The target is a gamma-butyrobetaine hydroxylase-like N-terminal domain-containing protein from the Bacteroidota/Chlorobiota group.

Target sequence: MEPIEITKIDGDKLKITWLDGFVSVISLKDLRDNCPCASCQGEQVGFKKFEPLKLDVIKPGTYEIDSIEPVGNYAIQIIWKDGHDTGIYSFEYLRQVMEKFGTKI

Starting antibody Fv, with VH and VL each numbered sequentially: VH: QVQLVQSGAEVKKPGASVKVSCKASGYTFTSYVINWVRQATGQGLEWMGWIDAKLGRTGYAQKFQGRVTMTRNTSISTAYMELSSLRSEDTAVYYCARPRIYVNIHAMPYWGQGTTVTVSS VL: QSVLTQPPSVSAAPGQKVTISCSGSSSNIGVYTVSWYQQLPGTAPKLLIYDDNERESGIPDRFSGSKSGTSATLGITGLQTGDEADYYCGTGERGETRSVVFGGGTKLTVL

Backbone model:
Amino acid sequence: MEPIEITKIDGDKLKITWLDGFVSVISLKDLRDNCPCASCQGEQVGFKKFEPLKLDVIKPGTYEIDSIEPVGNYAIQIIWKDGHDTGIYSFEYLRQVMEKFGTKI
Amino acid sequence: QVQLVQSGAEVKKPGASVKVSCKASGYTFTSYVINWVRQATGQGLEWMGWIDAKLGRTGYAQKFQGRVTMTRNTSISTAYMELSSLRSEDTAVYYCARPRIYVNIHAMPYWGQGTTVTVSS
Amino acid sequence: QSVLTQPPSVSAAPGQKVTISCSGSSSNIGVYTVSWYQQLPGTAPKLLIYDDNERESGIPDRFSGSKSGTSATLGITGLQTGDEADYYCGTGERGETRSVVFGGGTKLTVL
């Protein structure tokens, strides 16, 4: 299933409308925190036990989108203003994130 | 800085085909779709379809399915729309347009200048 | 005919306000955001409003958009003779692939 509309709302949220009519709103923080790239997800599982201070140090632009680019016919790449650009959200994964962490409309 | 420049006016006879080009500049061509929209004299806007510049994937309005073919050449950042089996009703100005972002295709801030296609015997 | 219904024409004097309506359905405006275009004679359409109520860069704040249910409205205040144009709403349509639908257009006359 494919997203057909992505809209920024309230300056800190993204509304995504899907071809099947599903609509959900997610915070940019939740979207970023669920980035699927290796460095964000788990190849650094041991680093999750780092002191909370690393989690408290946020680069400017971490929760701000610079651009959204297509990847094949199955994914989008989200490029963040802090320079993070390795997150390839397959439409399947993006839908799971929106269902789990978003607010349905 | 984003610019879409279309090919010149065409005069065609019924039953012929026309191929309109749209050369893009000022942005990464493969990062967006190109929409094609036409407008007959004194009439409204009519969406024809889109082409994904990176993959060449298309989505056509049902009215044009079977008569329209949209293609592109990424090496020269150019999109094409070909309409076959022309009739007098196909007389219109044909526009290419690029949306703001890849996903939301109906919000189009960038338009070509238009290409007038006249179909007459 | 047009999936989205607009009045064929509206008119008002300079300095006045007009609104232009765009009526759709649950398969288009009810789910997707609305865009508004101005088309001056002999020119390509110009995007005024996207995402229901966001002004495109360079568009003055006397142009505004809103949406309620399956209807959208373009508002123009402080009318100028240069606002005389055709106005179109556009949005997505529910279907098997991404698509665009437009309203039939509204001719604005500034008297």

All structures and binding outcomes here are predictions from modelled interfaces, not measurements.

## Mutant 1

The edit is VH Leu55 to Thr, in CDR-H2, where leucine rests against target Gly72 and Asn73. Predicted affinity is essentially unchanged, and the starting design remains the template, the best design so far. Threonine touches the same loop, which suggests that leucine's hydrophobic bulk adds little.

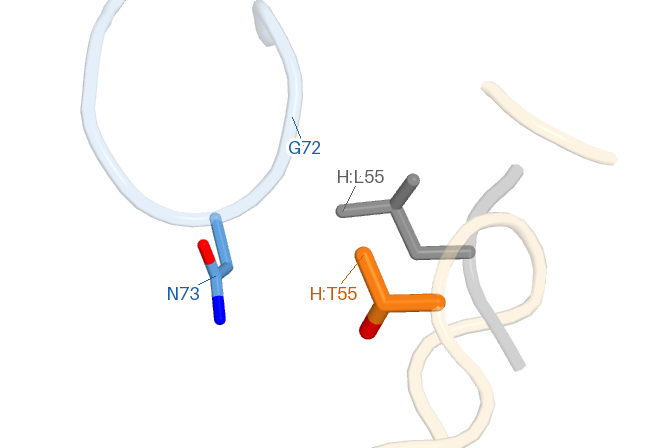
VH Leu55 (gray) to Thr (orange), with target Gly72 and Asn73 in blue. Here and below, any dashes link polar atoms that lie close in one sampled model; some don't hold up in repeat predictions, and the text doesn't count them.

## Mutant 2

VH Val103 to Phe enlarges a CDR-H3 residue lying along target Pro3, Ile4, Glu5 and Ile6. Predicted affinity holds about level, so the template stays. The ring reaches target Ile76 but gives up Glu5, and these changes may offset each other.

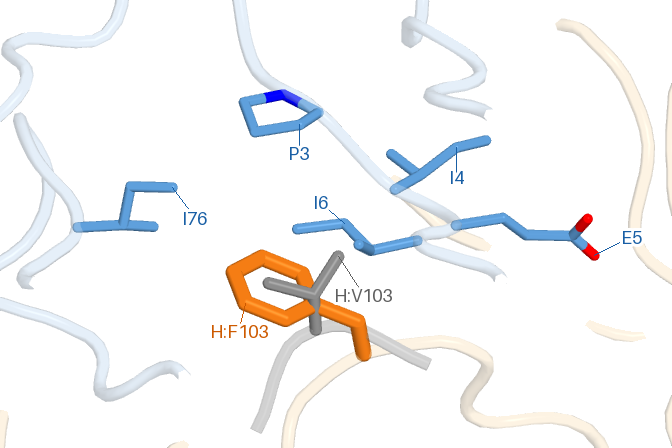
VH Val103 to Phe, with target Pro3 through Ile6 and Ile76.

## Mutant 3

VH Asn104 to Asp accompanies VL Arg94 to Gln. The asparagine touches target Glu5 and hydrogen-bonds to the Ile6 backbone, while the arginine grazes target Leu19 and Gly21. Predicted affinity decreases, and both edits are dropped. The complex cannot be modelled reliably; repulsion between the aspartate and Glu5 is plausible, although either edit could be responsible.

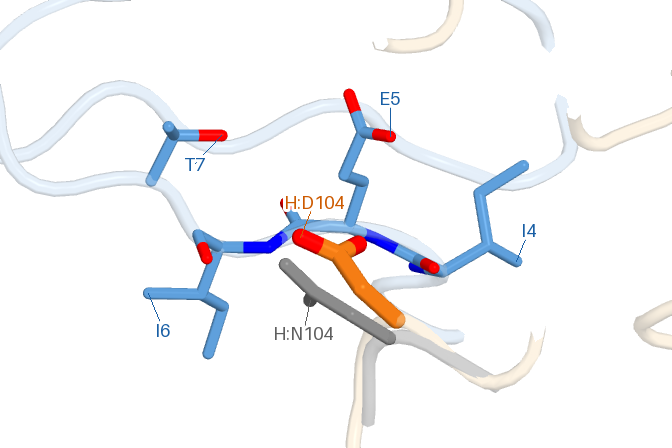
VH Asn104 to Asp, overlaid on the template's pose, with target Ile4 through Thr7.

## Mutant 4

VL Arg98 to Val replaces a CDR-L3 residue that forms a salt bridge with target Glu2 and leans on Ile4. The result is a decrease in predicted affinity, so arginine stays. No dependable pose emerges, but valine presumably lacks the charge and reach to engage Glu2.

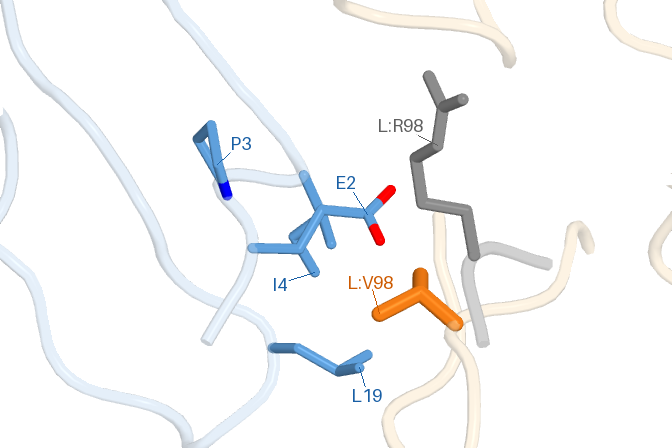
VL Arg98 to Val, overlaid on the template's pose, with target Glu2 and Ile4.

## Mutant 5

VL Asp51 to Ala alters a CDR-L2 contact with target Thr7, and VL Arg98 to Asn alters the partner of target Glu2 and Ile4. Predicted affinity decreases, and the template stands. The binding geometry is uncertain. Losing the salt bridge would fit both replacements of Arg98, though the alanine may also contribute.

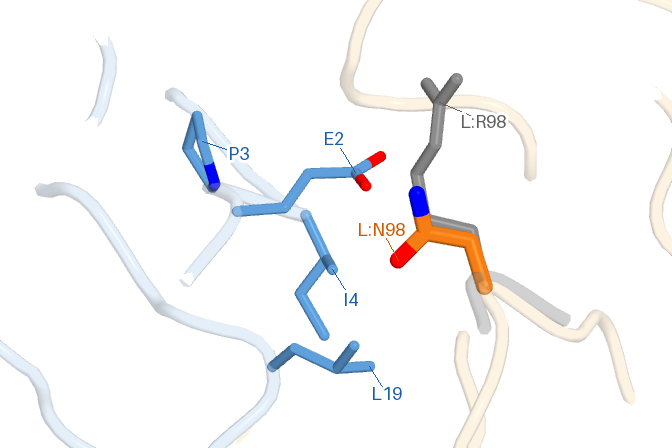
VL Arg98 to Asn, overlaid on the template's pose, with target Glu2 and Ile4.

## Mutant 6

VH Leu55 to Thr returns, with VL Tyr32 to Asn in CDR-L1. The leucine meets target Gly72 and Asn73, and the tyrosine covers target Ile4, Glu5 and Thr17. Predicted affinity increases, making this the template.

Thr55 retains only Asn73 and Asn32 only Glu5, but VL Val31 now settles against target Thr17 and Val23, its backbone hydrogen-bonding to Thr17. Since the VH edit alone was neutral, the likelier cause is that removing the ring lets CDR-L1 approach the target strand.

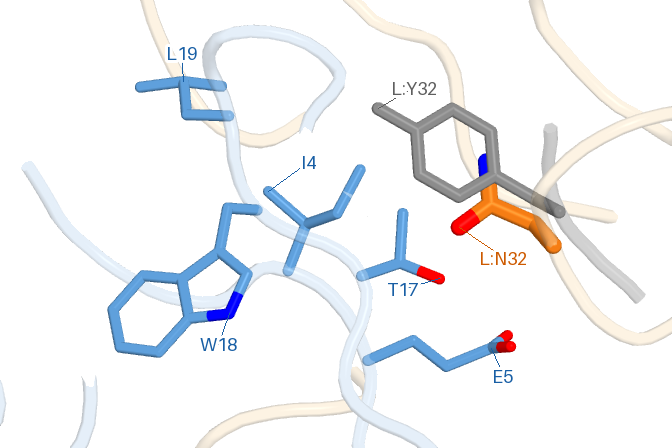
VL Tyr32 to Asn, with target Ile4, Glu5 and Thr17.

## Mutant 7

The edits are VH Arg57 to Ser and VL Thr33 to Asn. The arginine forms a salt bridge with target Glu2; the threonine touches target Thr7 and hydrogen-bonds to Glu5 through backbone and side chain. Predicted affinity decreases sharply, and neither is kept. The model cannot place this mutant with confidence, but its hold on either glutamate may be disrupted.

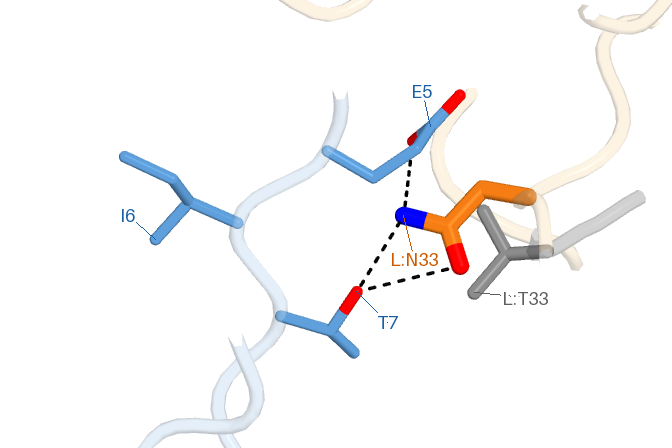
VL Thr33 to Asn, with target Glu5, Ile6 and Thr7.

## Mutant 8

VH Ser31 to Met is paired with VH Asn104 to Arg. The serine, in CDR-H1, skims target Pro70, while the asparagine contacts target Glu5 and hydrogen-bonds to the Ile6 backbone. A large decrease in predicted affinity leaves the template in place. Without a trustworthy structure the cause is open, though arginine may be too long to fit beside the strand.

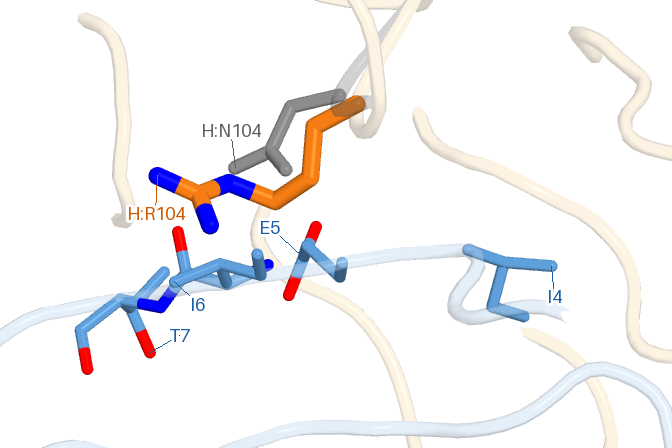
VH Asn104 to Arg, overlaid on the template's pose, with target Ile4 through Thr7.

## Mutant 9

VH Val103 to Phe is tried on the current template, where valine still lies along target Pro3 through Ile6. Predicted affinity increases, and the edit is adopted.

The ring now reaches target Ile76 without surrendering Glu5. VH Asn104 gains a hydrogen bond to target Thr7 and a backbone-to-backbone bond with Ile4, although VH Thr55 leaves target Asn73 and VL Thr33 leaves Thr7. The contrast with mutant 2 suggests that the ring's value depends on how neighbouring loops sit.

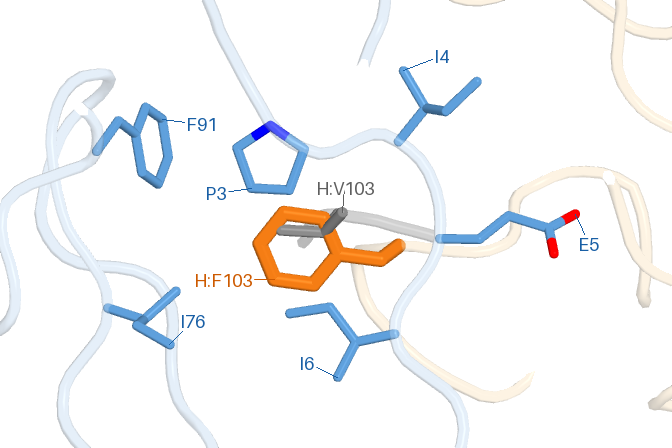
VH Val103 to Phe, with target Pro3 through Ile6, Ile76 and Phe91.

## Mutant 10

VL Thr33 to Lys changes a hydrogen-bond partner of target Glu5, and VL Thr97 to Leu changes a marginal contact with target Leu19. Predicted affinity decreases steeply, and both are discarded. No reliable complex is obtained. Despite its complementary charge, lysine may be unable to reproduce threonine's short-range bonding, though its effect is not isolated.

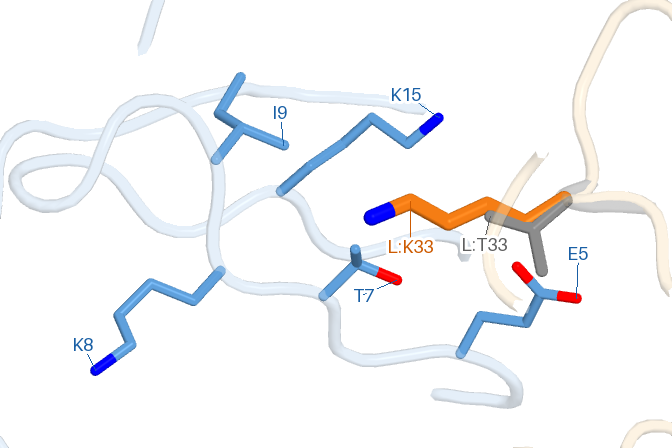
VL Thr33 to Lys, overlaid on the template's pose, with target Glu5, Thr7 and Lys15.

## Mutant 11

VH Tyr102 to Trp comes with VL Arg94 to Leu. The tyrosine lies against target Pro70; the arginine now touches target Asp20 and Gly21, hydrogen-bonding to the Asp20 backbone. Together they increase predicted affinity and enter the template. Tryptophan keeps Pro70, leucine keeps only Gly21, and VL Thr33 regains target Thr7. These contacts do not clearly explain the gain.

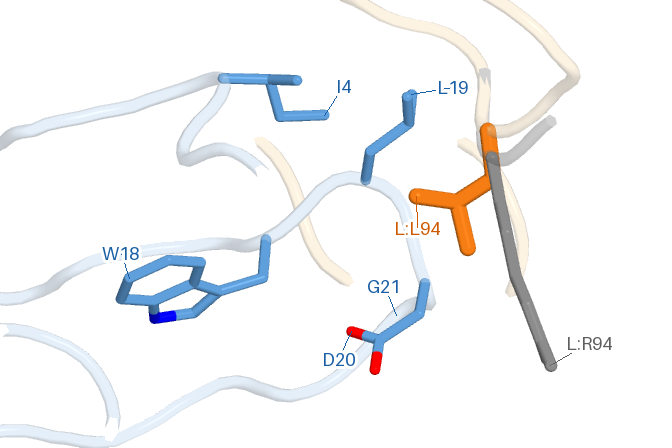
VL Arg94 to Leu, with target Leu19, Asp20 and Gly21.

## Mutant 12

VH Trp102 to Tyr restores the earlier ring at the contact with target Pro70. Predicted affinity increases, giving a new template. Tyrosine also rests on Pro70, so the contacts leave the preference unexplained. The comparison does assign the previous gain to VL Leu94, which perhaps suits the nonpolar surface around target Leu19 and Gly21.

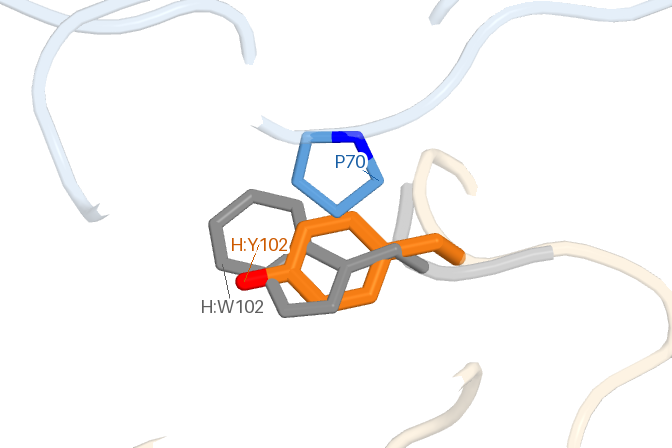
VH Trp102 to Tyr, with target Pro70.

## Mutant 13

VL Asn32 to Leu is combined with VL Glu96 to Ala. The asparagine contacts target Glu5, and the glutamate brushes target Leu19. Predicted affinity decreases, so the template is retained.

Leucine spreads over target Ile4, Glu5 and Thr17, as tyrosine did, and alanine still brushes Leu19. VH Phe103 gains target Phe91, but VL Val31 loses its packing against Thr17 and Val23. A larger residue at VL position 32 may keep its neighbour off the target, although the alanine's share is unknown.

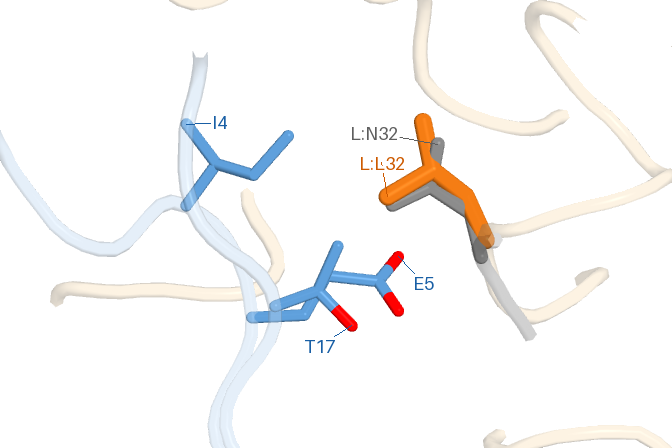
VL Asn32 to Leu, with target Ile4, Glu5 and Thr17.

## Mutant 14

VH Ile101 to Val and VL Gly92 to Lys alter residues in faint contact with target Ile6 and Glu5, respectively. Predicted affinity decreases greatly, and the pair is rejected.

Valine makes no persistent contact, whereas lysine forms a salt bridge with Glu5. VH Phe103 gains target Phe91, and VL Val31 loses its packing against target Thr17. A long side chain in place of glycine may crowd the groups around Glu5, costing more than the salt bridge returns.

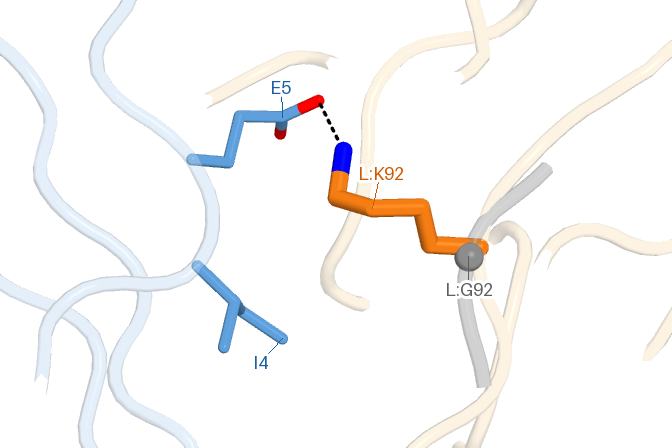
VL Gly92 to Lys, with target Ile4 and Glu5.

## Mutant 15

VL Asn32 to Lys places a positive charge where asparagine touches target Glu5. There is a large decrease in predicted affinity, and asparagine stays. The pose is unresolved, but tyrosine, leucine and lysine are all larger than asparagine, so size may matter more here than charge.

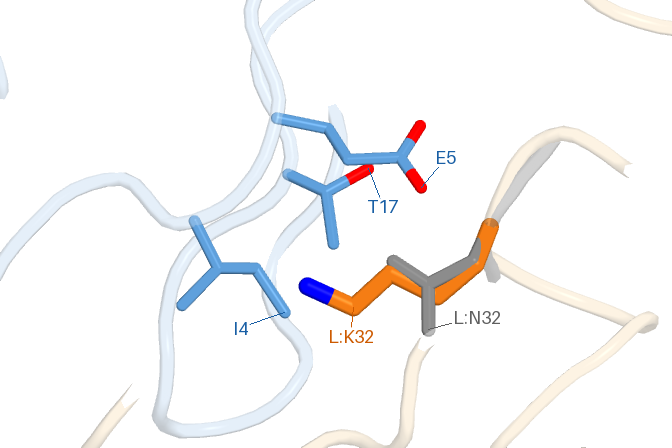
VL Asn32 to Lys, overlaid on the template's pose, with target Ile4, Glu5 and Thr17.

## Mutant 16

VH Ile101 to Val is now paired with VL Asp51 to Glu. The isoleucine grazes target Ile6, and the aspartate meets target Thr7. Predicted affinity increases, and both edits are kept.

Valine again lacks a lasting contact and glutamate still touches Thr7, so the contacts reveal neither the reason nor the edit responsible. Valine's acceptability here does point to VL Lys92 as the likelier liability in mutant 14.

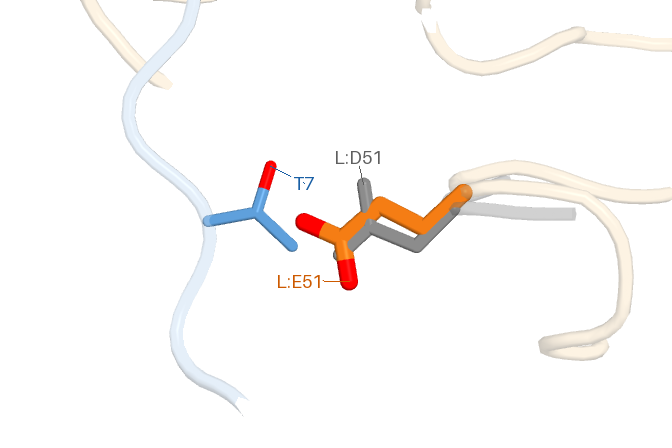
VL Asp51 to Glu, with target Thr7.

## What the predictions favor

Mutant 16 is the best design overall, with predicted affinity far above that of the start. It carries Thr55, Val101 and Phe103 in VH, and Asn32, Glu51 and Leu94 in VL.

Final sequence: VH: QVQLVQSGAEVKKPGASVKVSCKASGYTFTSYVINWVRQATGQGLEWMGWIDAKTGRTGYAQKFQGRVTMTRNTSISTAYMELSSLRSEDTAVYYCARPRVYFNIHAMPYWGQGTTVTVSS VL: QSVLTQPPSVSAAPGQKVTISCSGSSSNIGVNTVSWYQQLPGTAPKLLIYEDNERESGIPDRFSGSKSGTSATLGITGLQTGDEADYYCGTGELGETRSVVFGGGTKLTVL

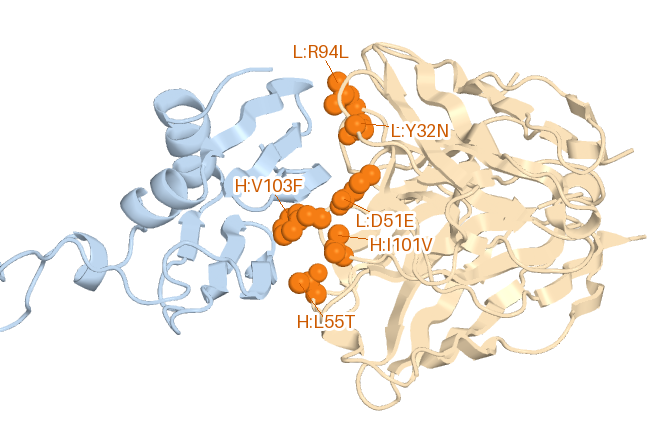
The final complex, with the target pale blue, the binder pale orange and side chains differing from the start as orange spheres.

The predictions favor a binder that grips the target's N-terminal stretch. Arginines at VH 57 and VL 98 pair with target Glu2, while target Glu5 takes hydrogen bonds from VL Thr33 and VH His106 and lies against compact asparagines at VL 32 and VH 104.

Nonpolar contacts complete the interface. With the small VL Asn32 in place, VL Val31 reaches target Thr17 and Val23, and phenylalanine is preferred at VH 103, among target Pro3, Ile6, Ile68, Pro70 and Ile76. Tyrosine is favored over tryptophan at VH 102, against target Pro70, and leucine over arginine at VL 94, beside target Leu19 and Gly21.

The predictions argue against removing VL Arg98, enlarging VL Asn32 or disturbing the polar residues around target Glu5. Every mutant that introduces lysine or arginine beside that glutamate has far lower predicted affinity, so close fit appears to matter more there than added positive charge.